Biochemist: The target is CadC, the cadmium resistance transcriptional regulatory protein of Listeria monocytogenes.

Target sequence: MTVDICEITCIDEEKVKRVKTGLETVEVTTISQIFKILSDETRVKIVYALLTENELCVCDLANIVEATVAATSHHLRFLKKQGIANYRKDGKLVYYSLANERVRDRIKLILLNFEGVGV

Starting minibinder: PNYSAEEYAEMAAEAKTDKEAIKLLKKAADEAFKQMVQGESENWKKYFEDDDDEKHEKIYKLALELEKTEDLKRAKELYDELIELFQ

The predicted pose of the binder on its target:
Amino acid sequence: MTVDICEITCIDEEKVKRVKTGLETVEVTTISQIFKILSDETRVKIVYALLTENELCVCDLANIVEATVAATSHHLRFLKKQGIANYRKDGKLVYYSLANERVRDRIKLILLNFEGVGV
Amino acid sequence: PNYSAEEYAEMAAEAKTDKEAIKLLKKAADEAFKQMVQGESENWKKYFEDDDDEKHEKIYKLALELEKTEDLKRAKELYDELIELFQ
């Protein structure tokens, strides 16, 4: 069901229609999600580390980002629930990675535009 | 780290200064987290896949406060609450 917003307060009906049509092709939820993920300095460091080394255990991630295992684990759980990170068990260790190539490419594109000096 | 979470907690109970006791409780909590989240505990999968977001947010906030505290009584309370939530 669609509410006709133009009947309420529309000044330029054609501009409103064009923008609404364009929004149907924008992954608004995905974009918002990525910025929520990157709004925390520790999470930025974690995703950078996982771009760089593909897989890391939580202890190595905690050392890299200079945070406690608790804080690192909390962020990894958040990233897992958002579909950004995944894990696999190998013996007694659990290794974390970015979830897939699409996620990897999106994060890489963003970090290259801000990081600029790395690598 | 050389010791288990329980060993660090026992060492904290025997420490001669509040500062050392607090330091040891922080290590105990950190080691307990390592056991929980690195697959050394049978509960690691439950930790990552359960739906109790309120519990996990509480664990995180308690862990952050434990890292900042300089009061031994508060550190002990935080550590005990964290360990209870890991059950």

Structural biologist: Every structure and binding effect we discuss is a computational prediction, not a measurement.

Biochemist: What does Y47L do, in the binder's third helix?

Structural biologist: It is predicted to diminish binding. In the starting design, our baseline, Y47 rests against target S73, and its backbone hydrogen-bonds to target R77. The leucine version has no reliable placement on CadC, so its contacts cannot be compared.

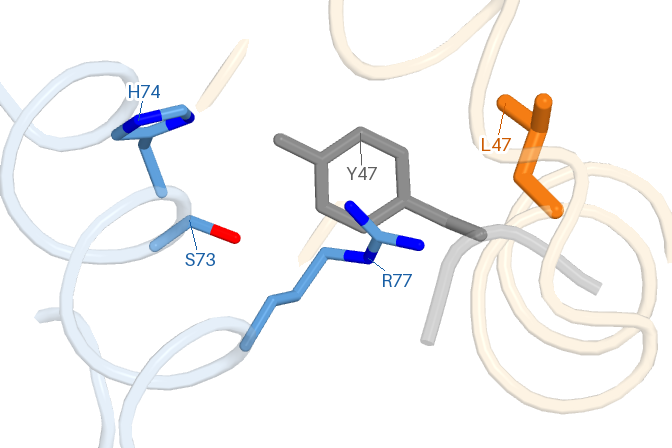
Y47L near target S73, H74 and R77, with the old side chain gray, the new one orange and target residues blue. These views use one predicted model apiece and draw its polar contacts as dashes; a bond that most other predictions lack is treated as absent in the text.

Biochemist: And Y47H+F48N+E57Y, across the third and fourth helices?

Structural biologist: The modelled interaction gets weaker. Binder F48 originally lies against target L76, R77, Y87 and Y96, while E57 only grazes target H74. A small, polar asparagine may cover the surface under F48 poorly, but the new arrangement is uncertain and no single replacement can be blamed.

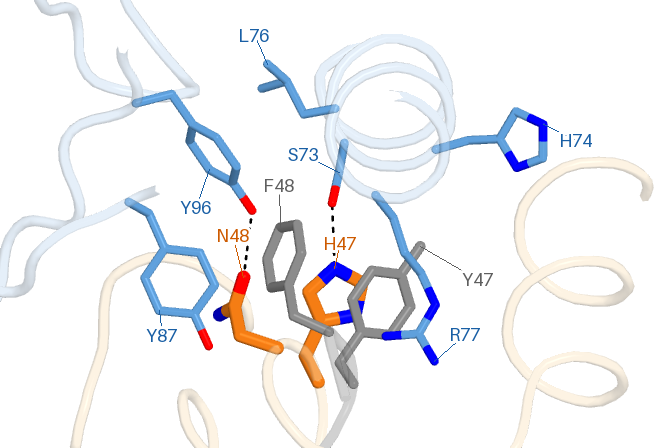
F48N and Y47H beside target S73, H74, L76, R77, Y87 and Y96.

Biochemist: What about F33N, in the second helix?

Structural biologist: Predicted binding is essentially unchanged, so the baseline stays. Asparagine keeps the phenylalanine's contacts with target V69 and A70 and adds a hydrogen bond to the A70 backbone, while other contacts come and go. The aromatic ring seems dispensable here.

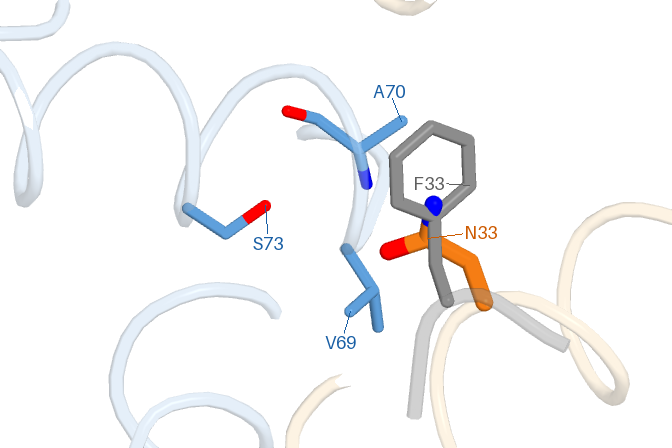
F33N with target V69, A70 and S73.

Biochemist: How does its neighbor's replacement, K34M, fare?

Structural biologist: Expected affinity stays about level, and K34 remains. Lysine touches target C59 and V69, whereas methionine retains only C59. Both offer a long, flexible chain for packing, which suggests that the positive charge is not essential.

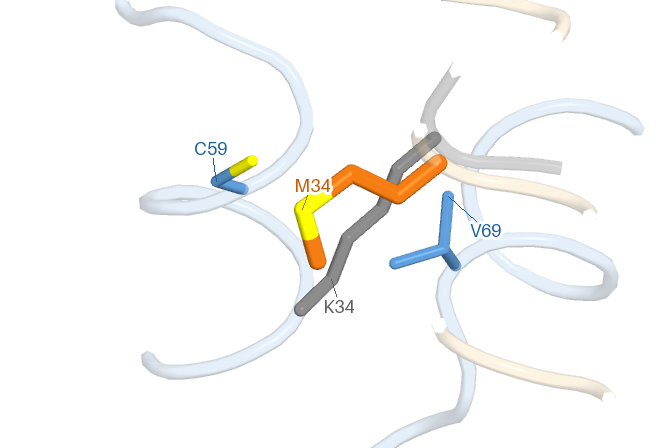
K34M next to target C59 and V69.

Biochemist: What happens with H56D, in the fourth helix?

Structural biologist: This is predicted to boost binding, and it becomes the baseline. Histidine simply leans on target R77. Aspartate keeps that contact, forms a salt bridge with the arginine and hydrogen-bonds to target H74. Binder D51 also pairs with target K81, so negative charge plausibly suits this basic stretch of helix, at least in this design.

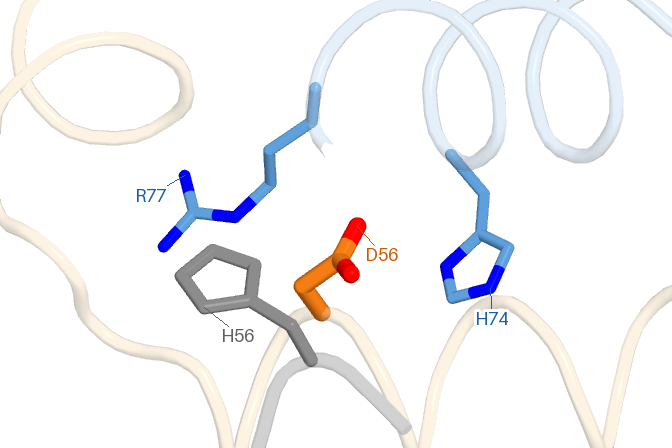
H56D with target H74 and R77.

Biochemist: And E40Q+F48Y+D56H, which puts that histidine back?

Structural biologist: Together they are expected to enhance affinity, and all are carried forward. In the loop after the second helix, Q40 meets target L93, where glutamate has no stable contact. Y48 adds target V94 to the phenylalanine's contacts with Y87 and Y96. H56 hydrogen-bonds to target R77, giving up the salt bridge and the bond to H74. Binder Q38 also gains a backbone-to-backbone hydrogen bond with target V94. A closer fit to the target's strands may explain the gain, but no replacement is isolated.

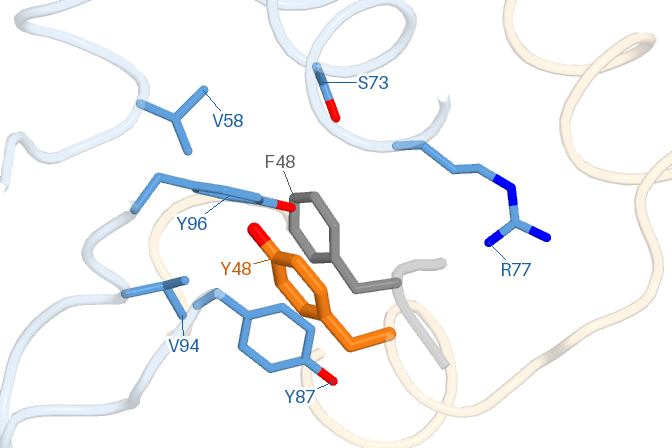
F48Y among target V58, S73, R77, Y87, V94 and Y96.

Biochemist: What comes of Y47S+D51Q+H56Q?

Structural biologist: The modelled interaction gets much weaker. In the baseline, Y47 just brushes target S73, loop residue D51 brushes target R77, and H56 hydrogen-bonds to that arginine. Removing rings and a negative charge here might disturb both shape and electrostatics, but there is no trustworthy bound structure to confirm it.

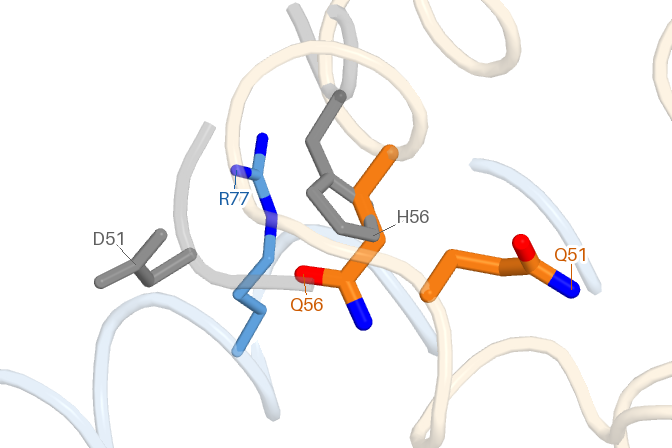
H56Q and D51Q near target R77.

Biochemist: How about Y48L?

Structural biologist: It makes little difference to predicted binding, and Y48 stays. Leucine holds on to target Y87 and V94 but loses Y96. Binder W44 and E49 pick up contacts with target Y87, and E67 hydrogen-bonds to target T68, which may compensate.

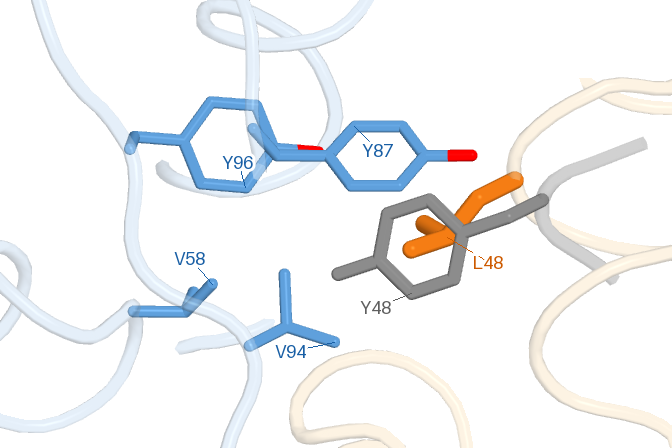
Y48L facing target V58, Y87, V94 and Y96.

Biochemist: What is the effect of F33L+Y48H+D50Y?

Structural biologist: That combination is expected to reduce affinity sharply. L33 reaches target V69 as well as A70, H48 keeps the tyrosine's partners and hydrogen-bonds to target Y96, and loop residue Y50 keeps its backbone bond to target R77 while adding K81. These contacts do not explain the drop. Losing a negative charge near basic residues is one possible cause.

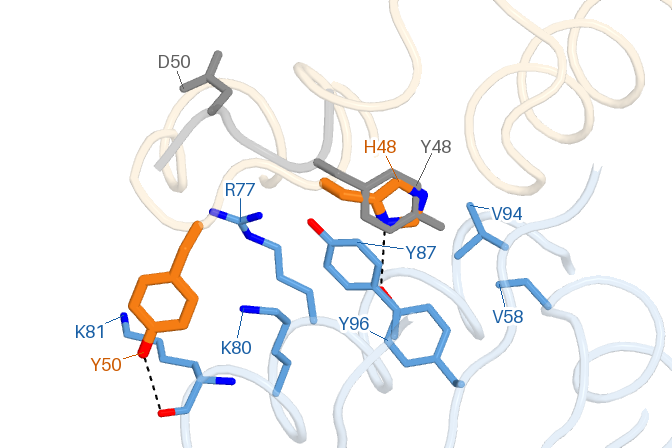
Y48H and D50Y with target residues including R77, K81, Y87, V94 and Y96.

Biochemist: And Q38E, at the end of the second helix?

Structural biologist: The modelled interaction holds roughly steady, so Q38 is retained. Glutamate has nearly the shape of glutamine and preserves its packing against target C59 and L93 and its bonds to the backbone of target V58 and V94. An added contact with target C57 and a bond to the C59 backbone bring no evident advantage, and binder G39 loses its bond to target K89.

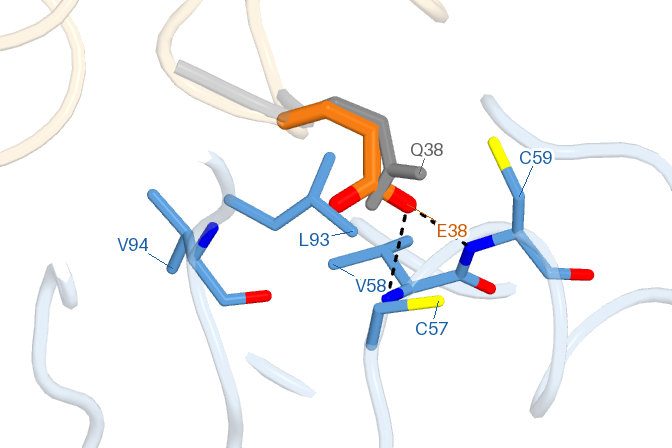
Q38E amid target C57, V58, C59, L93 and V94.

Biochemist: What does F33V do?

Structural biologist: Valine is predicted to boost binding and joins the baseline. At this stage F33 contacts only target A70, whereas V33 meets both V69 and A70, with no other contacts changing. A compact, branched hydrophobic group probably fits these small nonpolar residues better than a bulky ring. Asparagine and leucine reach them too, so merely touching both is no guarantee of a gain.

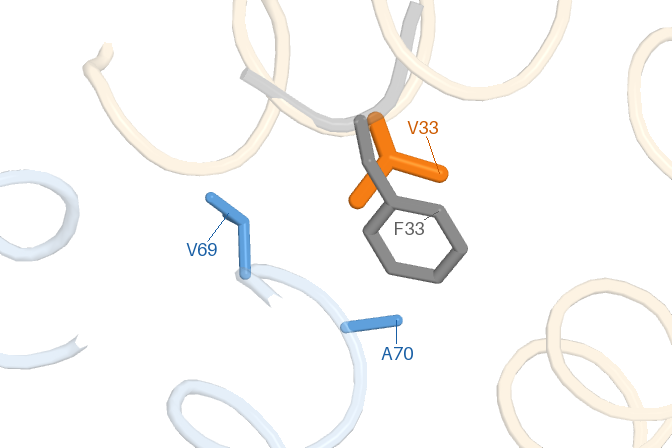
F33V beside target V69 and A70.

Biochemist: With V33 in place, how does Y48L fare?

Structural biologist: Now it is expected to reduce affinity. Leucine again keeps target Y87 and V94 and loses Y96, and binder W44 and E49 again engage Y87. This time binder Y60 also loses target A70. Whether the smaller side chain is tolerated seems to depend on the rest of the interface.

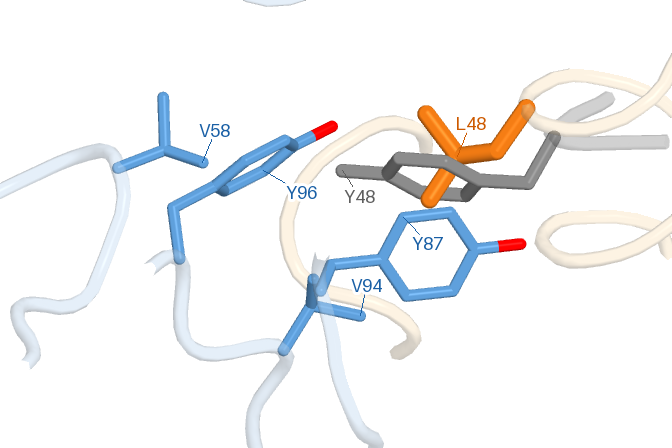
Y48L with target V58, Y87, V94 and Y96.

Biochemist: What about G39I+W44Y+H56D?

Structural biologist: These are predicted to diminish binding greatly. Loop residue G39 bonds through its backbone to target K89, while isoleucine only skims target K92, and binder Q38 loses its backbone bond to target V94. In the third helix, Y44 keeps the tryptophan's contacts with target K89 and V94, and D56 regains its salt bridge to target R77. Glycine may allow a turn that isoleucine resists, though the effects cannot be separated here.

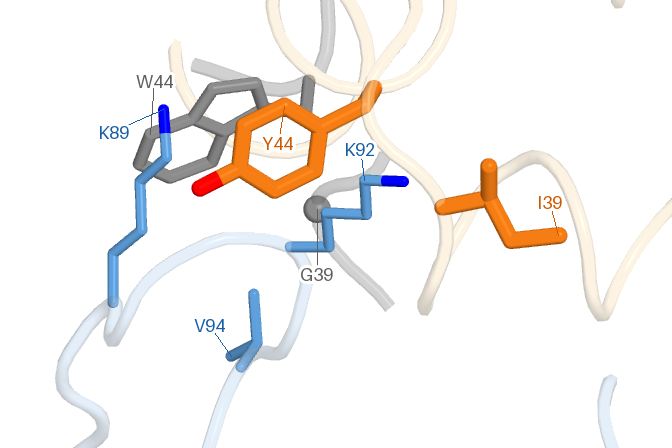
W44Y and G39I near target K89, K92 and V94.

Biochemist: And H56D alone, on this baseline?

Structural biologist: Here the modelled interaction gets weaker. Aspartate again bonds to target H74 and forms a salt bridge with R77, but binder D53 loses its own bridge to R77, and Y60 loses target A70. The histidine being replaced also hydrogen-bonds to R77 now, unlike in the starting design. Aspartate may therefore be displacing useful contacts, where earlier it mostly adds them.

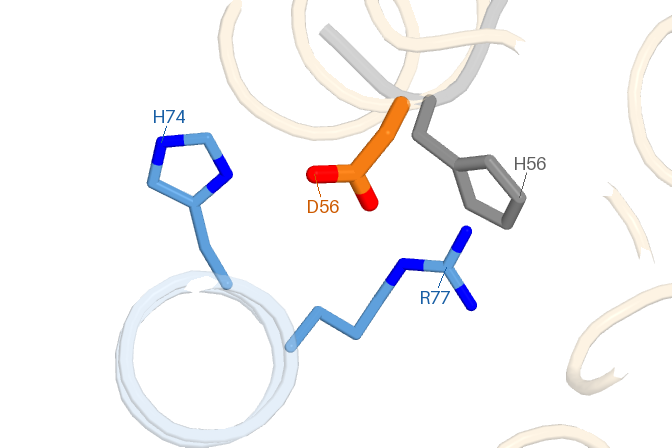
H56D beside target H74 and R77.

Biochemist: How does Q38N+Q40V+S41A turn out?

Structural biologist: It is expected to reduce affinity. The shorter N38 keeps target L93 and the backbone bond to V94 but no longer reaches C59. V40 has only glancing contact with target K92 and L93, and binder position 41 has no lasting contact either way. Lost reach is a plausible cause, though the replacements come together.

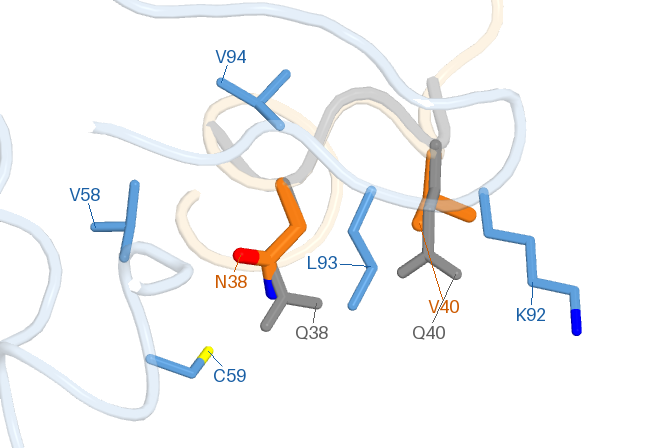
Q38N and Q40V among target V58, C59, K92, L93 and V94.

Biochemist: What happens with W44F?

Structural biologist: The modelled interaction gets far weaker. Phenylalanine still meets target K89 and V94, but binder Y48 loses target Y96, and D50 loses its backbone bond to target R77. The larger tryptophan ring may help position its neighbors. That would also fit the design containing W44Y, where Y48 likewise loses Y96.

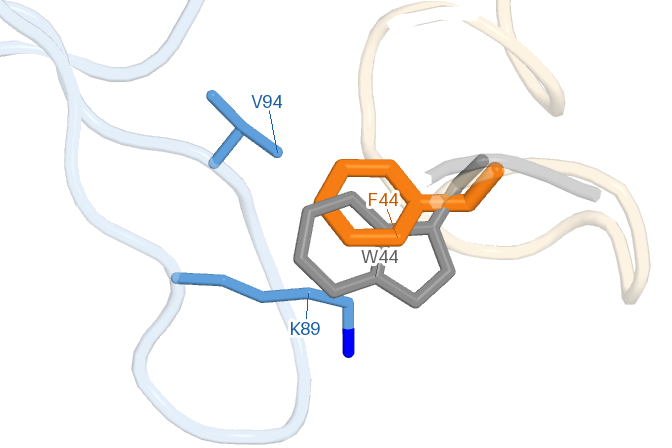
W44F with target K89 and V94.

Biochemist: And H56N?

Structural biologist: Asparagine is predicted to diminish binding. It still lies against target R77 but lacks the histidine's hydrogen bond. Binder D50 and D53 also lose their bonds to that arginine, although Y47 gains one. In this baseline, histidine seems to support the network around R77 better than asparagine or aspartate does.

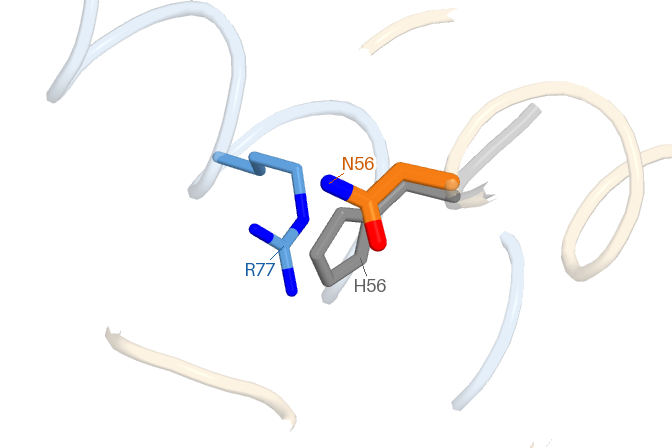
H56N next to target R77.

Biochemist: What does Q38F do?

Structural biologist: It is expected to reduce affinity by a wide margin. Glutamine fits against target C59 and L93 while its backbone pairs with V94. A rigid, bulky ring may not fit a site that accepts glutamine or glutamate, but this is conjecture, because the design cannot be placed on the target with confidence.

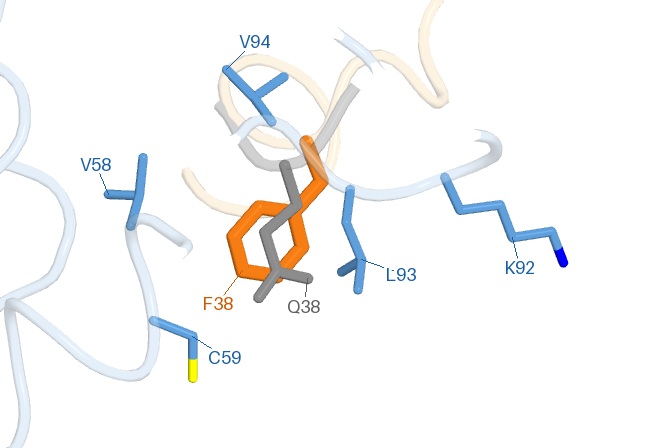
Q38F amid target V58, C59, K92, L93 and V94.

Biochemist: Which design is best overall?

Structural biologist: The one carrying F33V+E40Q+F48Y. Its modelled interaction is much stronger than the starting design's, and its interface is predicted with moderate confidence.

Final sequence: PNYSAEEYAEMAAEAKTDKEAIKLLKKAADEAVKQMVQGQSENWKKYYEDDDDEKHEKIYKLALELEKTEDLKRAKELYDELIELFQ

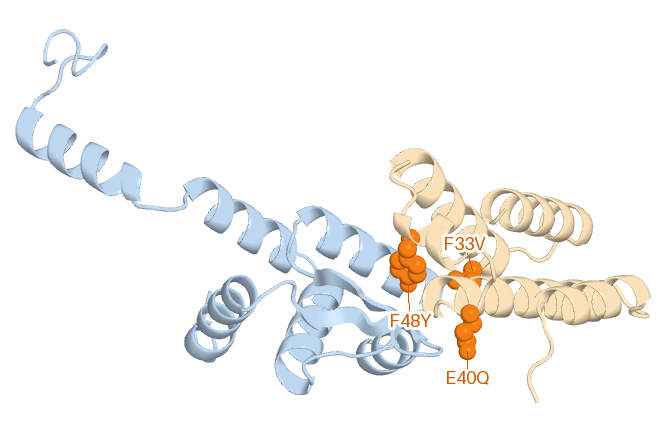
The final complex, with the target pale blue, the binder pale orange and side chains that differ from the start as orange spheres.

Biochemist: So what does this target want from a binder?

Structural biologist: Along the target's strands, the predictions favor tryptophan at binder position 44, against K89 and V94, and tyrosine at 48, across Y87, V94 and Y96. They favor glutamine or glutamate at binder position 38, reaching target C59 and L93 while its backbone pairs with V94. Binder G39 and Q40 extend that contact, though the evidence for them comes from combined replacements.

Along the target's helices, they favor a compact valine at binder position 33, against V69 and A70, with further packing from binder K34, V37 and Y60. Methionine is tolerated at 34. The target's H74, R77 and K81 are met by a polar, largely acidic group of binder residues: D50, D53, H56 and E57.

The predictions argue against shrinking binder W44, putting a bulky ring at 38, or replacing Y47 with leucine. Leucine at 48 and aspartate at 56 are also disfavored in the final design, despite being neutral and helpful, respectively, in earlier ones, so each replacement needs judging in the design that will carry it.